# Substitutions at a nanobody interface with a HicB-like antitoxin

A glutamate in a loop of the target offered its backbone for hydrogen bonding to a nanobody's third complementarity-determining region (CDR3). The target was a HicB-like antitoxin domain-containing protein from Hyphomicrobiales, possibly represented here by a single domain.

Target sequence: MAGYRIELEPDDDTLMVICPALPEVATFGEDEADARRHAVDAIEEALAARIADGRDLPPFEDGADVVRLPLLTLLKAALYSELRRQGLTRADLVRRLDWKRESVDRLFRLDHASRLDQIEAAMAALGREVDLVVREAA

Starting nanobody: QWQLVESGGGLVQAGGSLRLSCTASGFTLSNYRLGWYRQTAGNEREWVAFISTSGSGIYADSVKGRFTISRDNAKNTVYLQMNSLKPEDTAVYYCAATERKGGLMSHWGQGTPVTVSS

The predicted pose of the binder on its target:
Amino acid sequence: MAGYRIELEPDDDTLMVICPALPEVATFGEDEADARRHAVDAIEEALAARIADGRDLPPFEDGADVVRLPLLTLLKAALYSELRRQGLTRADLVRRLDWKRESVDRLFRLDHASRLDQIEAAMAALGREVDLVVREAA
Amino acid sequence: QWQLVESGGGLVQAGGSLRLSCTASGFTLSNYRLGWYRQTAGNEREWVAFISTSGSGIYADSVKGRFTISRDNAKNTVYLQMNSLKPEDTAVYYCAATERKGGLMSHWGQGTPVTVSS
Repeated sequence: MAGYRIELEPDDDTLMVICPALPEVATFGEDEADARRHAVDAIEEALAARIADGRDLPPFEDGADVVRLPLLTLLKAALYSELRRQGLTRADLVRRLDWKRESVDRLFRLDHASRLDQIEAAMAALGREVDLVVREAA
Repeated sequence: QWQLVESGGGLVQAGGSLRLSCTASGFTLSNYRLGWYRQTAGNEREWVAFISTSGSGIYADSVKGRFTISRDNAKNTVYLQMNSLKPEDTAVYYCAATERKGGLMSHWGQGTPVTVSS
């Protein structure tokens, strides 16, 4: 739902991060908190690379071992995955929204702070609405 | 101009053994963390083992006790000794490397196929 599961493996004085859904992730940290922070960064880098290469993203996961991604990252990844699920291209989205191509392309750049109303408009163009679920922190 | 080249794959019967090798050219493995991965058709690559720059190995649960990763920095080579092979180990095996501080595996081999028949 909100990120990907990781496993932490001791390696000398550090913790190696294993991310089964994104096997290219190979970061580490000095302790659990540091390893989880580095895992978020490496996961975002991996997702950005897959989006750039036109590859599928693994489904989001839930659970205690999941590192949670920033909300904007989750929204952009969800938009990308929905576009792919429908077999649509960015050009199709450009036509539905009547936006400049560059405005659509920015929606799929994880390092760009897209506006929420633009993400909502893009989801609506795909026939989708985004629901909010607020849960007690584990 | 860097390259990682796997070798040693092939056809083997269940219960048998294979030793995979991965030799680097164009860069020196001594400062790299190394791993072996495997991939079956229609699936993403799966982590199998890592070896630290100091030579400590860690393994996926599915292979613990059966596989051993090792490195020979003088030969610029990493090995995967695979014992007690099962049909479920059938895959294309890839070696990969990342610098000590790298966040993602940055150097990948072309893969060597391993088939374990029952």

All structures and effects on binding were a prediction model's estimates, presumably reasonable but never measured. Each candidate was made from, and compared with, the incumbent, the best design so far. Numbering runs sequentially along each chain, following no antibody scheme.

## CDR3 and CDR1 along the target loop

The first candidate carried M105I. In CDR3, Met105 made a backbone hydrogen bond with target Glu24 and rested against Ala26. With M105I introduced, predicted affinity rose sharply, and the candidate became the incumbent. Isoleucine kept both contacts and also packed against Glu24, while framework residues Glu44 and Arg45 met target Pro23. The stiffer side chain may have seated the binder better along this loop.

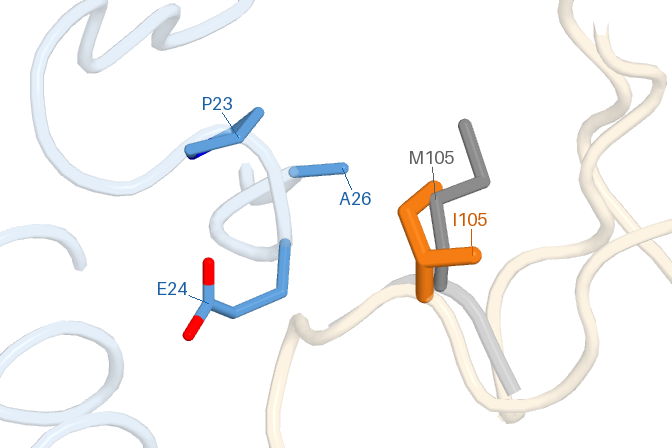
M105I near target Pro23, Glu24 and Ala26, with the old side chain gray, the new one orange and target residues blue. Only one of the repeated predictions is pictured each time, with dashes for its possible hydrogen bonds; the text goes by what most predictions agree on, which may be fewer bonds.

I105Y put an aromatic ring where isoleucine lay against target Glu24 and Ala26. In this variant, the modelled interaction was preserved, and the incumbent stayed. Tyrosine made the same contacts, suggesting room for a larger, mostly nonpolar group, although binder Trp108 lost touch with Glu24.

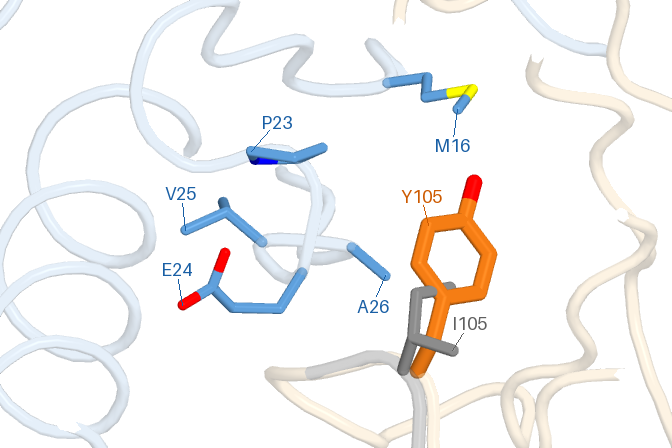
I105Y beside target Met16 and Pro23 through Ala26.

In CDR1, R33I replaced an arginine that formed a salt bridge with target Asp11 and leaned on Phe28. The substitution amounted to a predicted downgrade. Isoleucine touched target Met16 and Phe28, but this packing apparently could not replace arginine's reach and polar tip.

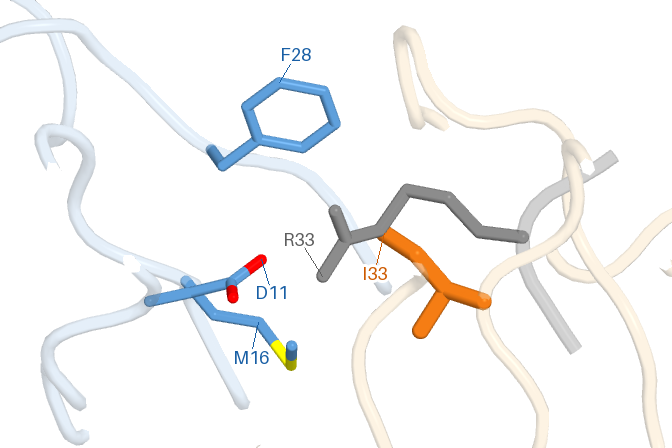
R33I with target Asp11, Met16 and Phe28.

L104N altered the CDR3 leucine nestled between target loop residues Glu24 and Val25 and helix residues Ala42, Glu45 and Ala46. With it included, the binder was expected to fall far short of the incumbent. The complex could not be modelled reliably. A polar amide was probably a poor match for this largely nonpolar recess.

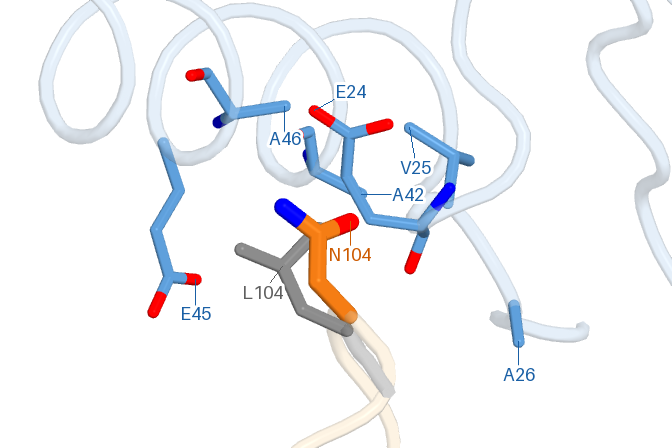
L104N laid onto the earlier pose, among target Glu24, Val25, Ala42, Glu45 and Ala46.

## The CDR2 and CDR3 surfaces

S56R and T98L came together. Ser56 in CDR2 hydrogen-bonded to target Asp11 and Asp12, while Thr98 in CDR3 grazed target Ala26. With both introduced, computed affinity fell. Arg56 formed a salt bridge with Asp12 but gave up Asp11, and Leu98 pressed against Ala26. Neither substitution could be blamed alone.

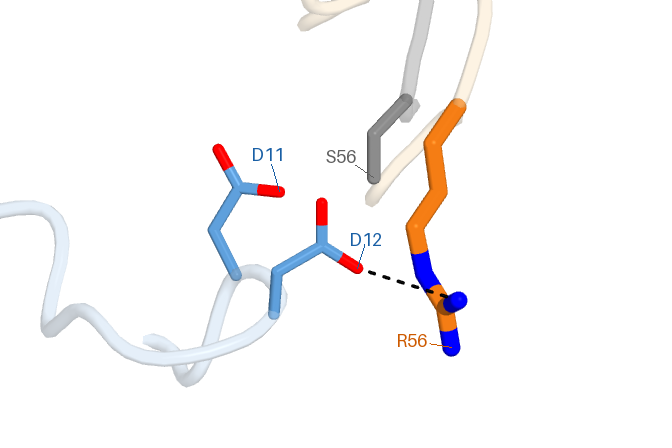
S56R beside target Asp11 and Asp12.

The next candidate combined G103P with L104N. Binder Gly103 paired its backbone with that of target Ala26, beside the leucine in its recess. The predicted interaction was greatly weakened. The binder shifted: Pro103 met target Thr27, Phe28 and His38, Asn104 only brushed Thr27, and framework contacts with target Pro23 were lost. Since L104N alone had been very costly, proline's share remained unclear.

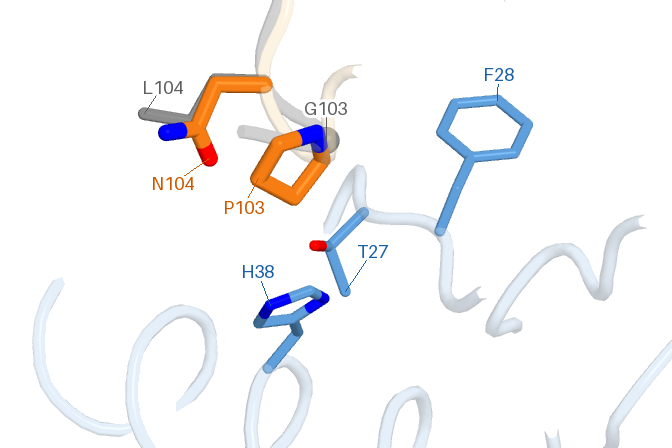
G103P and L104N near target Thr27, Phe28 and His38, with the old binder laid onto the new pose.

S56K exchanged the serine bonded to target Asp11 and Asp12 for lysine. It proved neutral for predicted binding and was not kept. Lys56 formed a salt bridge with Asp12, while binder Arg33 traded its bridge to Asp11 for a hydrogen bond to the target Ala26 backbone. Gains and losses plausibly cancelled.

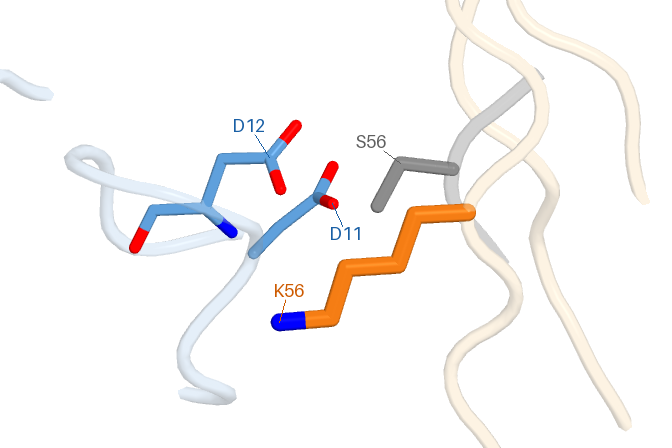
S56K with target Asp11 and Asp12.

I105H placed histidine where isoleucine met target Glu24 and Ala26. As long as it was present, the binder was predicted to underperform the incumbent. His105 kept the same partners, and binder Trp108 left Glu24 just as it had with tyrosine, so the contacts explained little. Histidine's greater polarity may have made it costlier to bury.

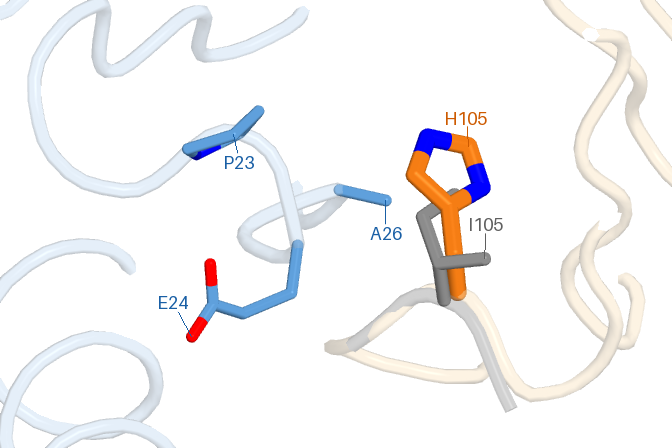
I105H against target Pro23, Glu24 and Ala26.

G57A in CDR2 and R100A in CDR3 changed residues with no consistent target contact. With the pair introduced, predicted affinity rose, and both passed into the new incumbent. Ala57 stayed clear of the target, and Ala100 skimmed its Phe28. Binder Gly103 gained a backbone bond to target Thr27, and binder Arg33 switched from target Asp11 to the Ala26 backbone. Those shifts had also accompanied S56K and I105H, so they did not explain the gain. Effects on loop shape were possible, but neither alanine was tested alone.

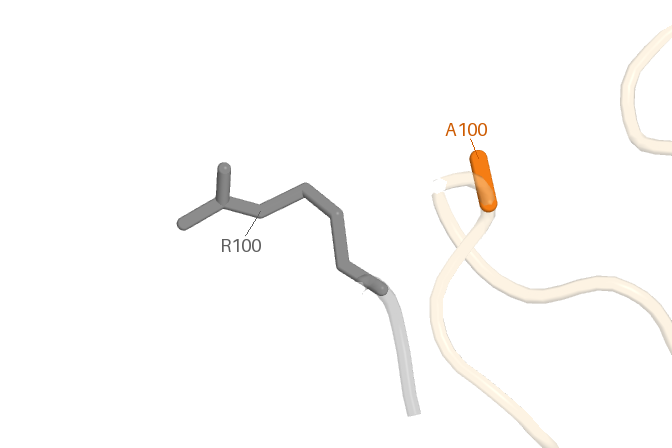
R100A, with the old binder laid onto the new pose and no target residue near enough to draw.

## CDR2 against the target strands

I58M replaced the CDR2 isoleucine lying across target Asp11 and Met16. In this variant, the computed interaction was weakened. Methionine reached the same residues, but binder Gly103 lost its bond to target Thr27. Isoleucine's compact, β-branched shape probably fitted better.

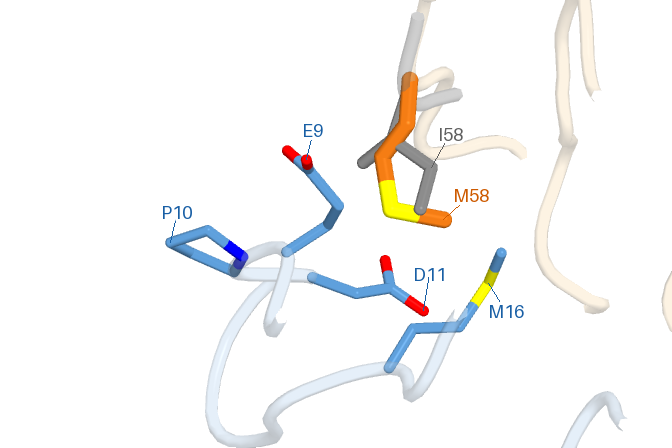
I58M among target Glu9, Pro10, Asp11 and Met16.

I58K and I105M removed two isoleucines, one on target Asp11 and Met16, the other on Glu24 and Ala26. Together they were a large downgrade in modelled binding. Lys58 lay against target Glu9 and Met16, Met105 lost the packing on Glu24, and framework Glu44 and Arg45 left target Pro23. Reversing M105I probably contributed, leaving lysine's own cost uncertain.

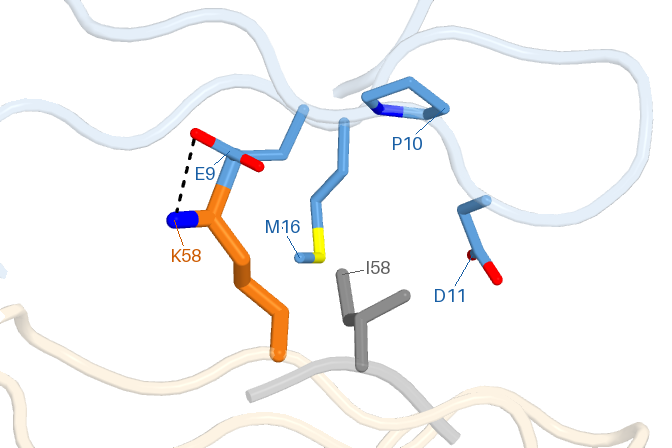
I58K near target Glu9, Pro10, Asp11 and Met16.

S56K with I58P altered the serine bonded to target Asp11 and Asp12 and the isoleucine covering Asp11 and Met16. A binder carrying both was expected to trail the incumbent. Lys56 formed a salt bridge with Asp12, and Pro58 kept isoleucine's partners. Because S56K had been neutral in an earlier background, suspicion fell on proline, which restricts the backbone.

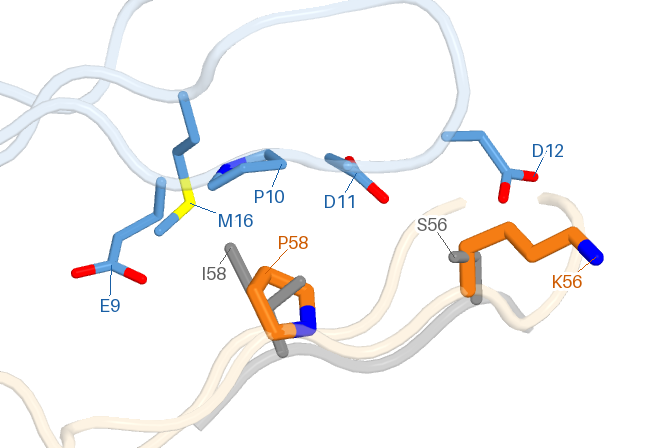
I58P and S56K with target Glu9 through Asp12 and Met16.

I58Y and A100R replaced that same isoleucine on target Asp11 and Met16, along with the alanine skimming target Phe28. With these introduced, predicted affinity fell steeply. Tyr58 hydrogen-bonded to the backbone of target Pro10 and Asp11 but left Met16, and binder Ser56 lost its bond to Asp11. Arg100 scarcely reached Phe28. Lost nonpolar packing and the restored arginine could each have contributed.

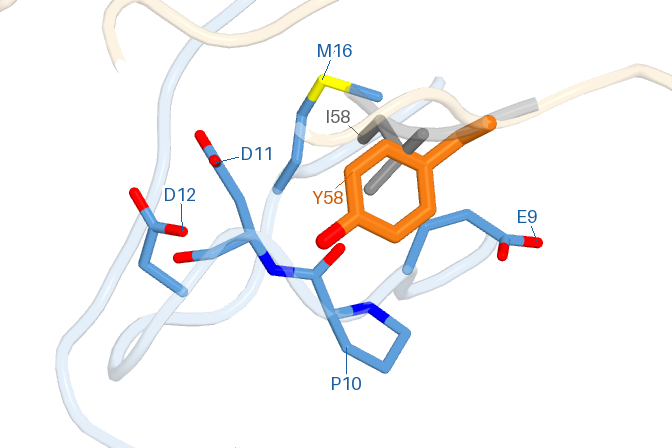
I58Y beside target Glu9 through Asp12 and Met16.

S56T and I58L changed the serine at target Asp11 and Asp12 and the isoleucine at Asp11 and Met16 to close chemical relatives. The variant's modelled interaction was weakened. Thr56 only brushed the aspartates, and Leu58 kept Met16 but moved from Asp11 to target Glu9. Exact shape seemed to matter at one or both positions.

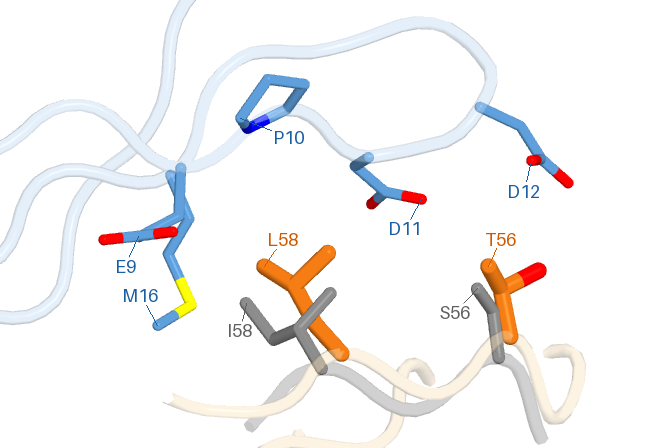
I58L and S56T near target Glu9 through Asp12 and Met16.

S52R and S56K added positive charge to CDR2, where Ser52 lightly touched target Asp11 and Ser56 bonded to both aspartates. The pair counted as a predicted downgrade. Arg52 formed a salt bridge with Asp11 and hydrogen bonds to its backbone and to target Thr14, while Lys56 paired with Asp12. Desolvating and ordering two long, like-charged side chains may have cost more than these contacts returned.

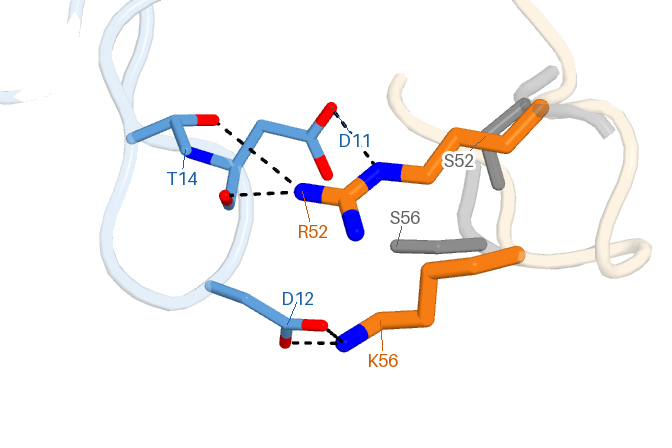
S52R and S56K with target Asp11, Asp12 and Thr14.

## Around target Ala26

R33V shortened the CDR1 arginine, which now bonded to the backbone of target Ala26 and leaned on Phe28. With valine in place, the binder was predicted to bind less well than the incumbent. The Phe28 contact survived, but the Ala26 bond disappeared, as did binder Gly103's bond to target Thr27. As with R33I, a hydrocarbon side chain seemed unable to fill arginine's polar role.

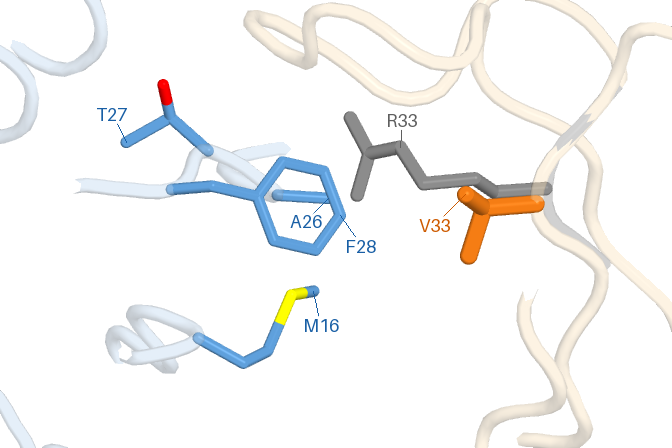
R33V among target Met16, Ala26, Thr27 and Phe28.

T98A trimmed the CDR3 threonine that grazed target Ala26. With it introduced, computed affinity rose, and the candidate became the incumbent. Alanine touched Ala26 just as lightly, so the contacts offered no explanation. A small residue may have let CDR3 settle more easily.

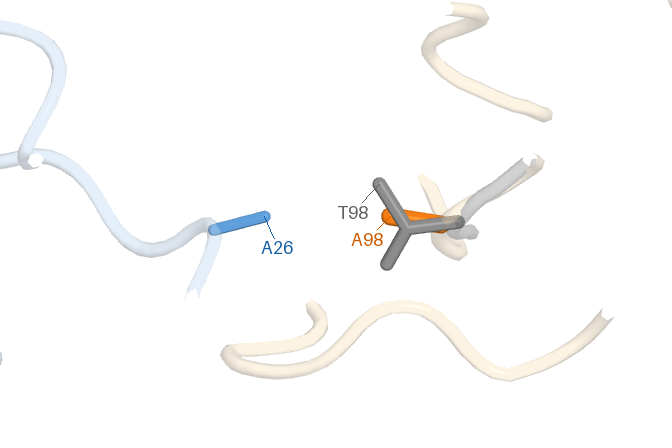
T98A beside target Ala26.

## The interface as a whole

The best design carried G57A, T98A, R100A and M105I, and its predicted binding far exceeded that of the start, with a confidently modelled interface.

Final nanobody: QWQLVESGGGLVQAGGSLRLSCTASGFTLSNYRLGWYRQTAGNEREWVAFISTSGSAIYADSVKGRFTISRDNAKNTVYLQMNSLKPEDTAVYYCAAAEAKGGLISHWGQGTPVTVSS

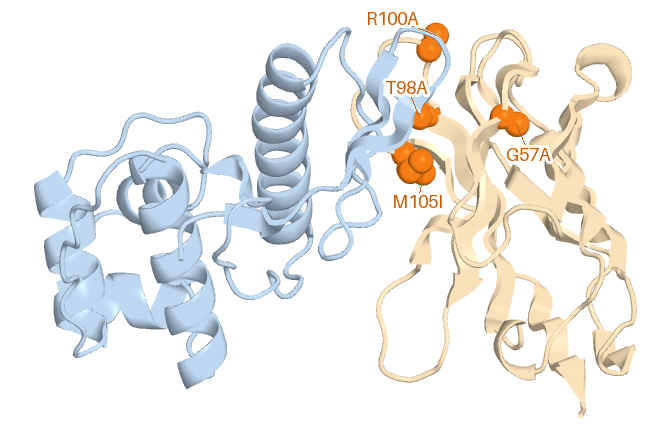
The final complex, with the target pale blue, the binder pale orange and side chains that differ from the start as orange spheres.

The predictions favored a CDR3 that paired its backbone with the target loop through binder positions 103 and 105 and set Leu104 between that loop and the helix. Position 105 suited isoleucine or tyrosine better than methionine or histidine. Binder Arg33 supplied polar reach near target Ala26 and Phe28, while framework Tyr37, Glu44, Arg45 and Trp108 surrounded target Pro23. In CDR2, the preferred arrangement was Ile58 against target Met16, with serine or lysine at position 56 facing the aspartates. Alanine was favored at binder position 98 and, as a pair, at 57 and 100.

The predictions argued against a polar replacement for Leu104, a short hydrophobic replacement for Arg33, and reshaping Ile58. Extra positive charge opposite the target's aspartates produced salt bridges but no expected gain in affinity.